# Designing a minibinder against a Xanthomonas PadR regulator

The site on this PadR family transcriptional regulator from Xanthomonas mixes exposed hydrophobic side chains with several arginines. A binder has to cover the nonpolar surface while accommodating charges that are costly to remove from water.

Target sequence: MSRIEMAILLRLASSKERMIPSTIGYCLIGSGDIVPRREKPNALGAALMVVRPLHHLERMKMIDYWDREGEQRGYAITQTGRHALLSLEANPVGGTQS

Starting binder, 85 residues: MTLRELIAALERDLRRFYAEPSPGRRDAIRRSARRLVAALRAEGHPDAAAVIRRHFVDSDQSEDEFRRLSGTPEEMADDIRGEVL

This is the structural model for those sequences.
């Protein structure tokens, strides 16, 4: 799991609300986890910077996306994602077992 | 067409729309974005293609809201180029 993917999981784990990709991108820019090419990227740029790691986490079922009318949309961490964070805390070098 | 040419076409349609918004010019953006999405998928950029499709093609925001959320045509094109070229 990459450093960016971990930063995404940590941000989603601490959030009570689902987050869309642009919001996640802006958060990671603000925390310094990613560095934008321009000082103030727009929502498209912020989303583009994080979409690859987001889709990888989604394929690993560590996050899921909800997009239904009348409901808060975006990504949230799953129990699988929470377990992955706990495993990394117990082994800070992100080691693979077996 | 190359990815560079398709991004330039999208930027041109965005500039025309920003200069004089209309449903027809909004639809031109959808058409050029669809062509770019297809090329991005074919060239191994499915993640960027999904963002571009959602932002330019699938959005049904008002024309004013679309402009407000999208930034400038040059900035959007530069962001796309930086990710896929």
């Amino acid at each position: 799991m990459s450093r960016i993917e971990m930063a995404i999981l940590l941000r989603l784990a601490s959030s009570k609300e689902r987050m869309i990709p642009s919001t996640i991108g802006y958060c990671l820019i603000g925390s310094g986890d990613i560095v934008p090419r321009r000082e103030k990227p727009n929502a498209l740029g912020a989303a583009l910077m994080v979409v690859r790691p987001l889709h990888h986490l989604e394929r690993m079922k560590m996050i899921d996306y909800w997009d239904r009318e009348g409901e808060q949309r975006g990504y949230a961490i799953t129990q699988t994602g929470r377990h992955a964070l706990l495993s990394l805390e117990a082994n800070p070098v992100g080691g693979t077992q077996s | 067409m190359t990815l560079r040419e398709l991004i330039a076409a999208l930027e041109r349609d965005l500039r025309r729309f920003y200069a004089e918004p209309s449903p027809g010019r909004r639809d031109a953006i959808r058409r050029s974005a669809r062509r770019l999405v297809a090329a991005l998928r074919a060239e191994g950029h499915p993640d960027a293609a999904a963002v571009i499709r959602r932002h330019f093609v699938d959005s049904d925001q008002s024309e004013d809201e679309f402009r407000r959320l999208s930034g400038t045509p040059e900035e959007m094109a530069d962001d796309i180029r930086g990710e896929v070229l």

Every structure and every effect on binding described here comes from computation, not experiment. Each variant makes substitutions in the reference, the best binder so far, and these carry forward only when the variant becomes the new reference.

## 1. Binder positions 54 and 79

This variant has alanine in place of Arg54, which hydrogen-bonds to target Tyr65, and glutamine in place of Asp79, which forms a salt bridge with target Arg38. With both, the predicted association deteriorates sharply. No reliable binding arrangement emerges. Losing either polar interaction could be responsible.

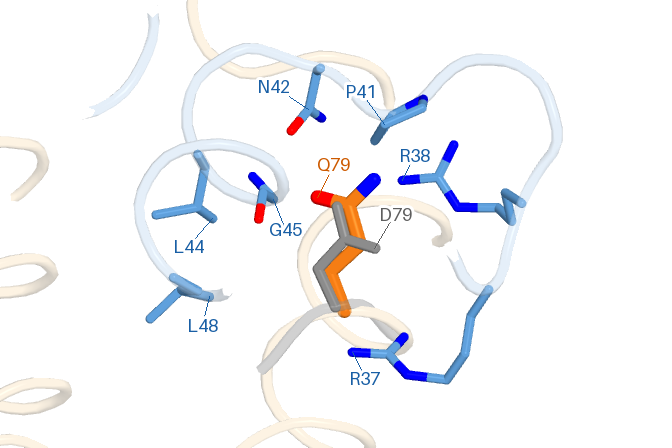
Glutamine (orange) in place of Asp79 (gray), overlaid on the reference pose, with target residues including Arg37, Arg38 and Gly45 in blue. The close-ups each come from a single predicted structure, whose polar contacts are dashed; the text counts only contacts that most of the models share.

## 2. Binder positions 56 and 79

Valine in place of Phe56 alters a contact with target Leu44, and tyrosine in place of Asp79 alters the partner of target Arg38. The computed effect is strongly unfavorable for binding. The binder cannot be placed with confidence, perhaps because it gives up both hydrophobic bulk and a charge pair.

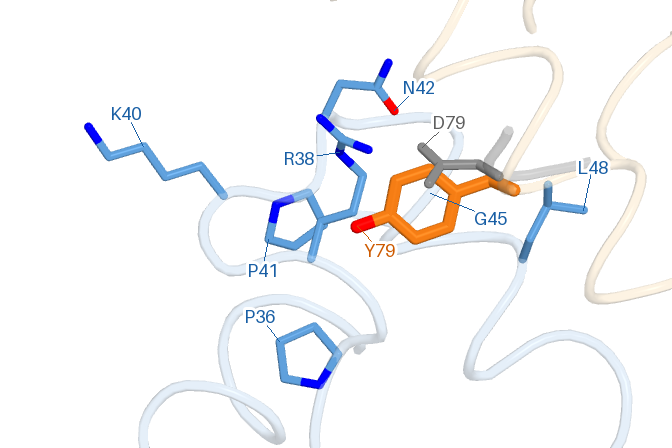
Tyrosine in place of Asp79, with target Arg38, Pro41, Asn42 and Gly45.

## 3. Binder positions 47 and 82

Asparagine goes in place of Asp47, which lies against target Val51, Arg52 and His55, and tryptophan in place of Gly82, which grazes target Arg37. According to the prediction, the binder becomes worse at holding the target.

Asn47 lacks the aspartate's contact with target Arg52 and its hydrogen bond to target His55. Trp82 rests on target Arg37, while binder Glu83 switches its salt bridge from that arginine to target Arg52. The added packing apparently does not offset the losses.

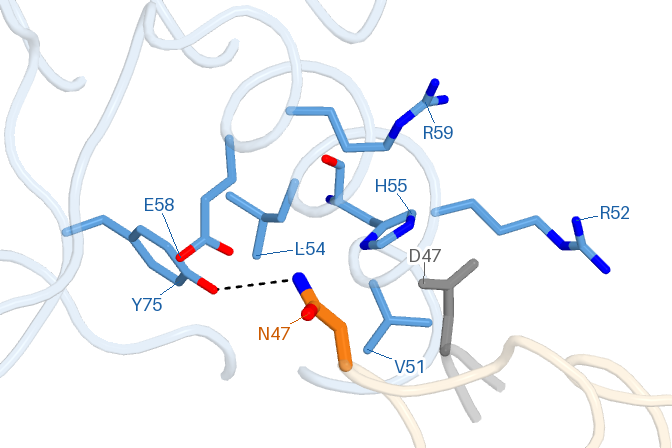
Asparagine in place of Asp47, with target Val51, Arg52 and His55.

## 4. Binder positions 50 and 51

Glutamine stands in place of Ala50, which brushes target His55, and tyrosine in place of binder Val51, which meets target Leu48 and Val51. Should these be adopted, the target is expected to be held more weakly.

Gln50 packs against target His55, and Tyr51 additionally reaches target Pro21, Leu44 and Ala47. These broader contacts do not explain the decline.

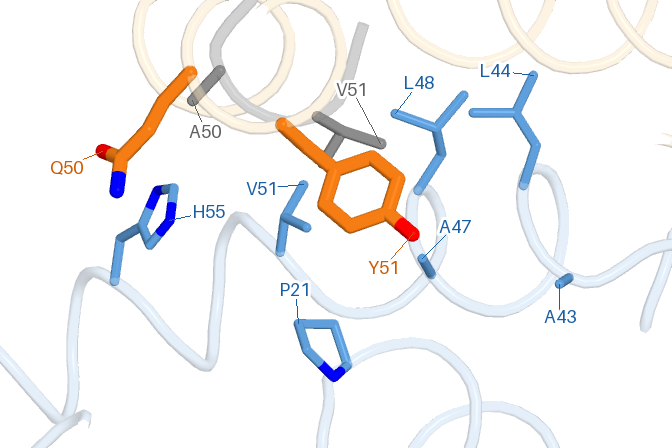
Tyrosine in place of binder Val51 and glutamine in place of Ala50, with target Pro21, Leu44, Leu48 and His55.

## 5. Binder positions 75 and 79

Lysine in place of Glu75 and alanine in place of Asp79 change two acids that pair with target Arg38. Swapping them in leaves a much weaker predicted binder. No dependable complex results, plausibly because the arginine loses both partners and faces a like charge.

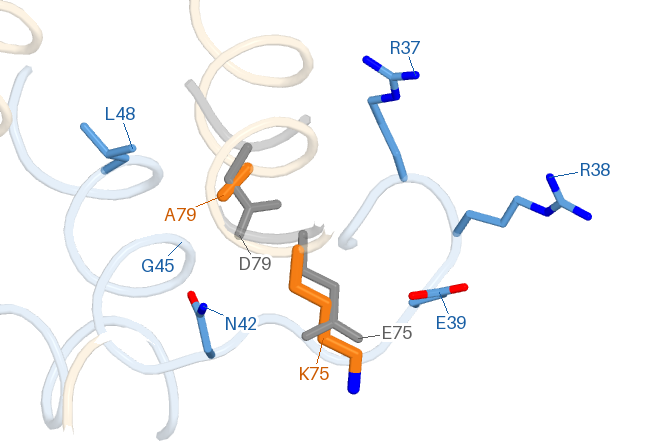
Alanine in place of Asp79 and lysine in place of Glu75, with target Arg37, Arg38 and Asn42.

## 6. Binder positions 54 and 78

Glycine goes in place of Arg54, the hydrogen-bond partner of target Tyr65, and histidine in place of Asp78, which skims target Arg37. For modelled binding, the pair is detrimental.

Gly54 makes no lasting contact, and His78 stays peripheral. The lost hydrogen bond and glycine's tendency to loosen helices may contribute, as may the removal of an acid.

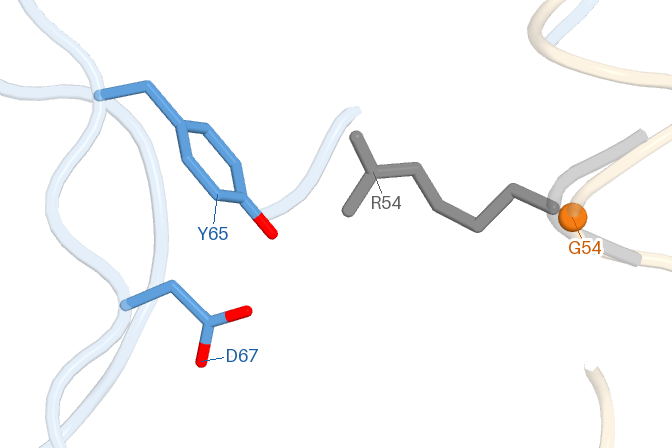
Glycine in place of Arg54, with target Tyr65 and Asp67.

## 7. Binder position 83

Aspartate in place of Glu83 shortens an acid that pairs with target Arg37 and touches target Leu48. With this substitution, the predicted association improves, and the variant becomes the reference.

Asp83 keeps the leucine contact but pairs with target Arg52, and binder Arg54 gains packing against target Tyr65. Since the charge is unchanged, the benefit probably comes from better placement of the carboxylate.

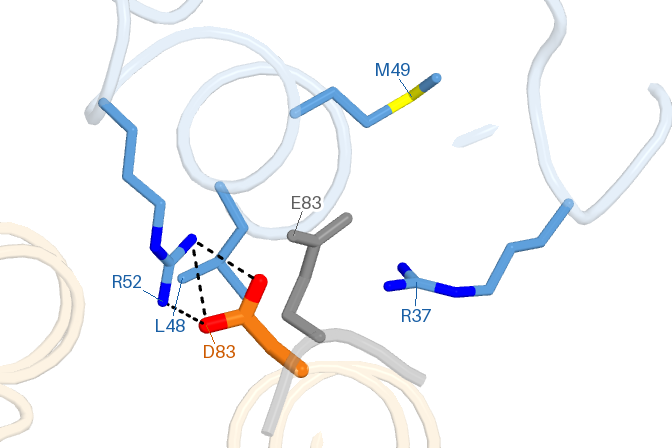
Aspartate in place of Glu83, with target Arg37, Leu48 and Arg52.

## 8. Binder positions 54 and 80

Glutamate in place of Arg54 reverses a charge beside target Tyr65 and Arg73, while phenylalanine in place of Ile80 enlarges a side chain on target Leu44. The computed effect on binding is highly unfavorable. The binder's placement becomes uncertain. The ring may crowd the leucine, but its effect cannot be separated from the charge reversal.

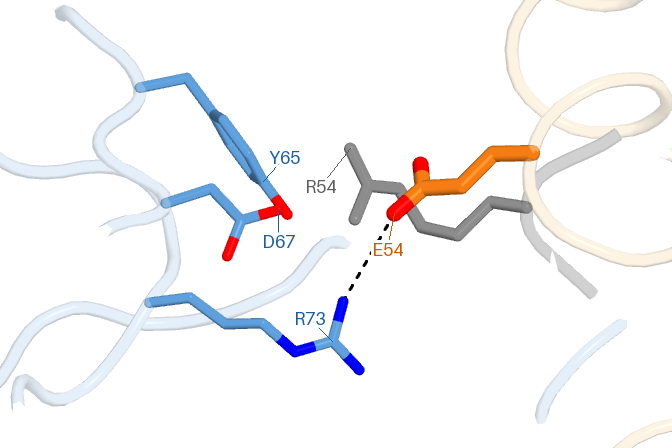
Glutamate in place of Arg54, with target Tyr65, Asp67 and Arg73.

## 9. Binder positions 54 and 76

Leucine goes in place of Arg54, which contacts target Tyr65 near target Arg73, and glutamine in place of Met76, which rests on target Leu44. The prediction makes this binder worse at holding the target.

Leu54 instead meets target Pro21, Gln76 stays on target Leu44, and binder Asp79 gains a hydrogen bond to target Asn42. The cost may lie in setting a polar amide against leucine, or in losing the tyrosine contact.

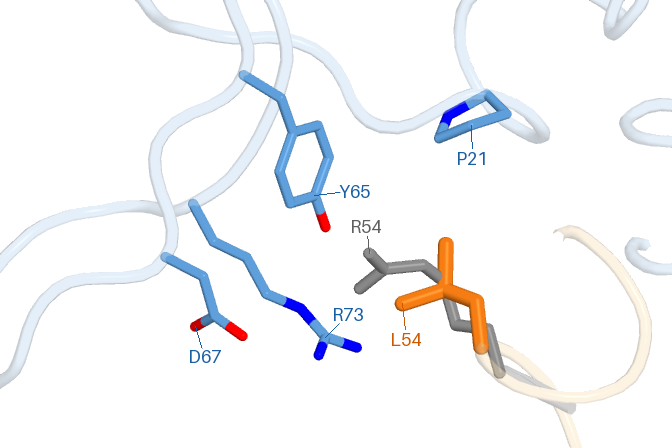
Leucine in place of Arg54, with target Pro21, Tyr65 and Arg73.

## 10. Binder position 80

The only substitution is arginine in place of Ile80, which packs against target Leu44. Should it be adopted, the predicted hold on the target is far weaker. No credible docking remains. Although the target is rich in polar groups nearby, this position seems to need a nonpolar side chain, and target Arg38 may also repel the new charge.

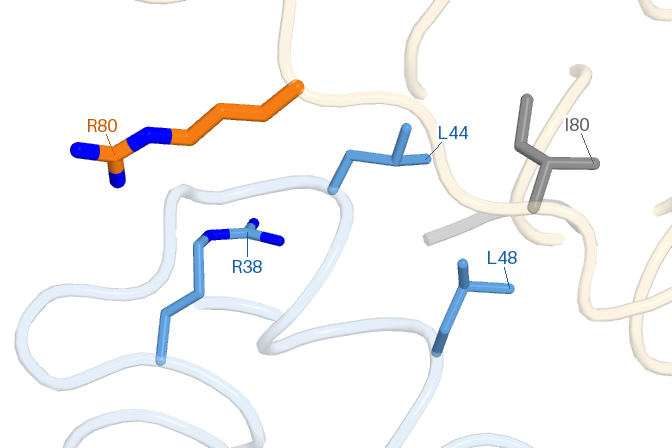
Arginine in place of Ile80, overlaid on the reference pose, with target Arg38, Leu44 and Leu48.

## 11. Binder positions 54 and 60

Leucine in place of Arg54, the neighbor of target Tyr65 and Arg73, now comes with arginine in place of Asp60, a loop residue without a stable target contact. Swapping them in gives a stronger predicted binder, which becomes the reference.

Leu54 again meets target Pro21. Arg60 forms a salt bridge with target Asp67, hydrogen-bonds to the backbone of target Arg68 and Glu71, and lies against target Arg73 despite their like charges. Binder Asp58 gains a backbone hydrogen bond with that same arginine. This network is the likely source of the gain, although neither substitution is tested alone.

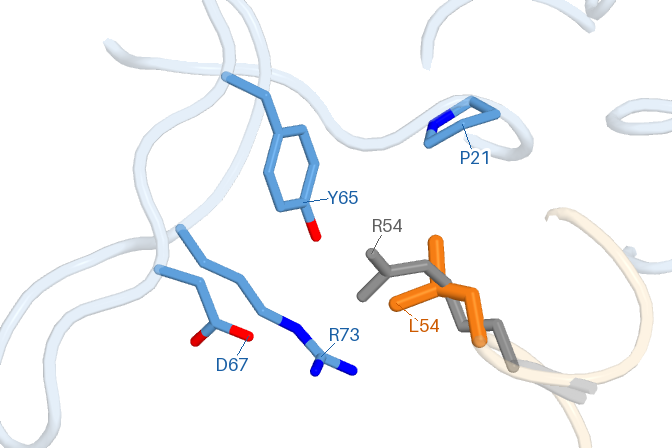
Leucine in place of Arg54, with target Pro21, Tyr65, Asp67 and Arg73.

## 12. Binder positions 56 and 58

Tyrosine goes in place of Phe56, on target Leu44, and leucine in place of Asp58, which has a backbone hydrogen bond with target Arg73. For predicted binding, the pair is severely detrimental.

Tyr56 keeps its contact, but Leu58 disengages, and binder Arg60 loses its bond to target Glu71 and its packing on target Arg73. A disturbed loop may be responsible, or the added hydroxyl may suit its nonpolar surroundings poorly.

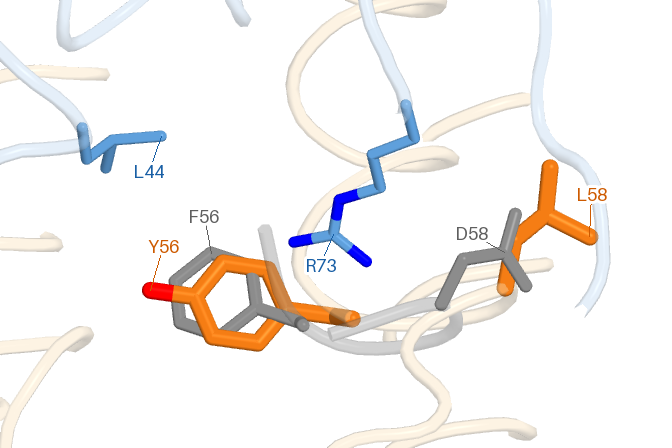
Tyrosine in place of Phe56 and leucine in place of Asp58, with target Leu44 and Arg73.

## 13. Binder positions 76 and 83

Glutamine stands in place of Met76, on target Leu44, and alanine in place of Asp83, which touches target Leu48 and pairs with target Arg52. With these, the modelled association deteriorates greatly.

Both leucine contacts survive, but the salt bridge disappears. That loss probably matters, though Gln76 also appears in variant 9 and may share the blame.

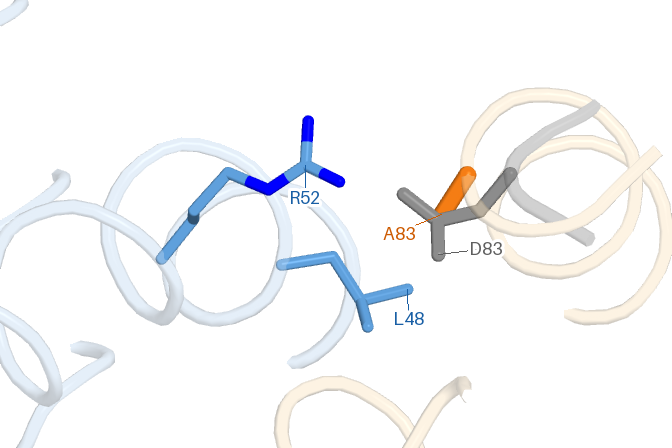
Alanine in place of Asp83, with target Leu48 and Arg52.

## 14. Binder positions 79 and 83

Tyrosine goes in place of Asp79, currently paired with target Arg37 and Arg38, and phenylalanine in place of Asp83, paired with target Arg52. The predicted effect is very unfavorable for binding.

Tyr79 spreads over target Arg38, Pro41, Asn42 and Gly45, and Phe83 over target Leu48, Val51 and Arg52. Target Arg38 gains a salt bridge with binder Asp78 and loses packing from binder Glu75. Aromatic coverage seems a poor exchange for the original charge pairs.

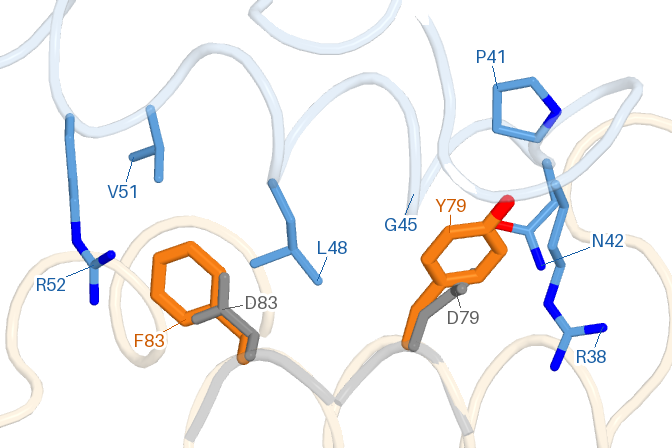
Tyrosine in place of Asp79 and phenylalanine in place of Asp83, with target Arg38, Asn42, Leu48 and Arg52.

## 15. Binder positions 61 and 69

Arginine goes in place of Gln61, which has no persistent target contact, and valine in place of Leu69, whose backbone hydrogen-bonds to that of target Ala43. According to the prediction, the binder holds the target better, and it becomes the reference.

Arg61 hydrogen-bonds to target Ser22, Val69 keeps the backbone bond while adding packing on the alanine, and binder Leu54 now also touches target Arg73. Either substitution could supply the gain.

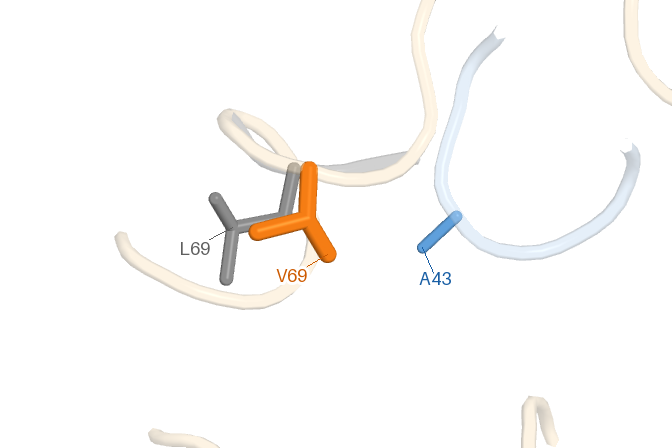
Valine in place of Leu69, with target Ala43.

## 16. Binder positions 56 and 78

Glutamine stands in place of Phe56, on target Leu44, and glycine in place of Asp78, now in glancing contact with target Arg38. Should both be adopted, the target is expected to be held much more weakly. The model finds no convincing complex. Losing the aromatic contact is a plausible cause, and glycine may also destabilize its helix.

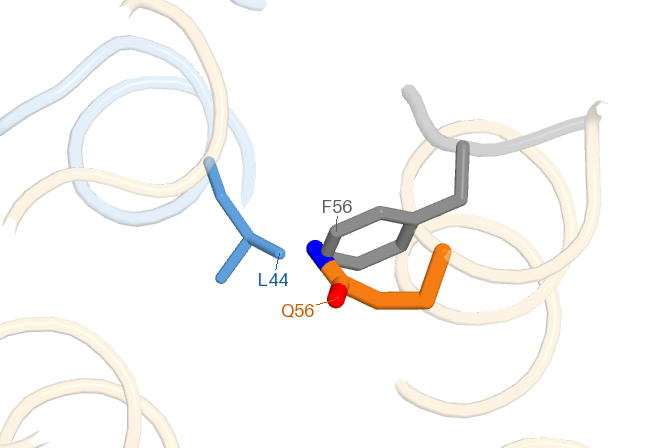
Glutamine in place of Phe56, with target Leu44.

## 17. Binder position 58

Tyrosine goes in place of Asp58, the loop residue with a backbone hydrogen bond to target Arg73. Swapping it in leaves a weaker predicted binder. The bond persists, so the contacts offer no explanation. Aspartate may help shape the loop or complement nearby positive charge, which would also fit variant 12.

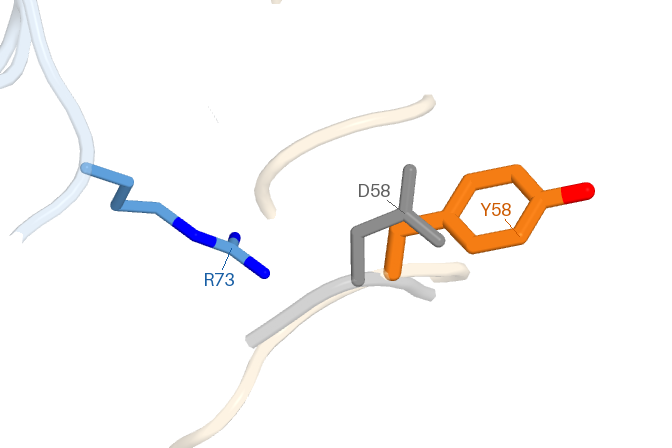
Tyrosine in place of Asp58, with target Arg73.

## 18. Binder positions 80 and 83

This variant has leucine in place of Ile80, on target Leu44, and leucine in place of Asp83, which meets target Leu48 and Arg52. For computed binding, the combination is highly detrimental. No trustworthy arrangement is found. Removing the acid fits the declines in variants 13 and 14, though altered branching at position 80 may contribute.

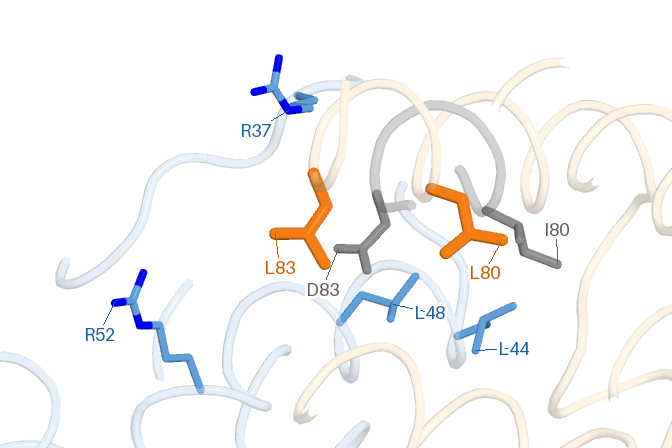
Leucine in place of both Asp83 and Ile80, with target Arg37, Leu44, Leu48 and Arg52.

## The resulting design and what the target favors

Variant 15 is the best design overall, with a confidently modelled interface and far better predicted binding than the start. It carries Asp83, Leu54, Arg60, Arg61 and Val69.

Final sequence: MTLRELIAALERDLRRFYAEPSPGRRDAIRRSARRLVAALRAEGHPDAAAVIRLHFVDSRRSEDEFRRVSGTPEEMADDIRGDVL

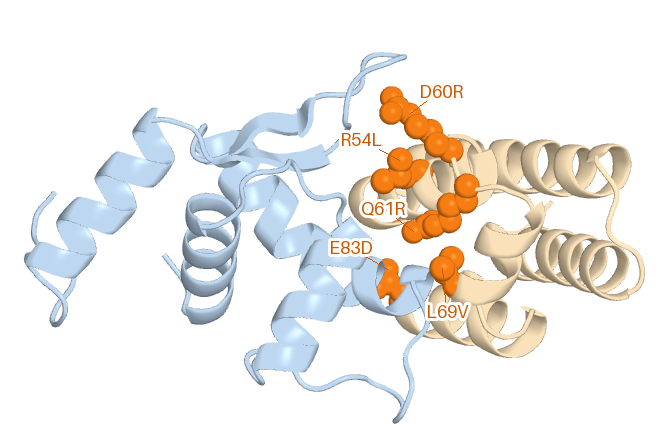
The final complex, with the target in pale blue, the binder in pale orange and side chains that differ from the start as orange spheres.

The predictions favor a hydrophobic center bordered by well-placed acids. Binder Phe56, Met76 and Ile80, together with binder His55, surround target Leu44, while binder Val51 covers target Ala47, Leu48 and Val51. At the border, binder Asp79 pairs with target Arg38, and binder Asp47 and Asp83 with target Arg52. At position 83, aspartate is preferred to glutamate.

Farther out, the favored binder keeps Asp58 and sets Arg60 against target Asp67 and its loop, Leu54 against target Pro21, Arg61 near target Ser22 and Val69 on target Ala43. The evidence for those four substitutions comes only in pairs.

The predictions argue most directly against arginine at binder position 80 and tyrosine at 58. Paired substitutions also caution against removing the acids at 47, 79 or 83, replacing Phe56, making position 76 polar or enlarging position 51. Larger side chains that touch more of this target do not by that alone improve predicted binding, especially where they displace a salt bridge.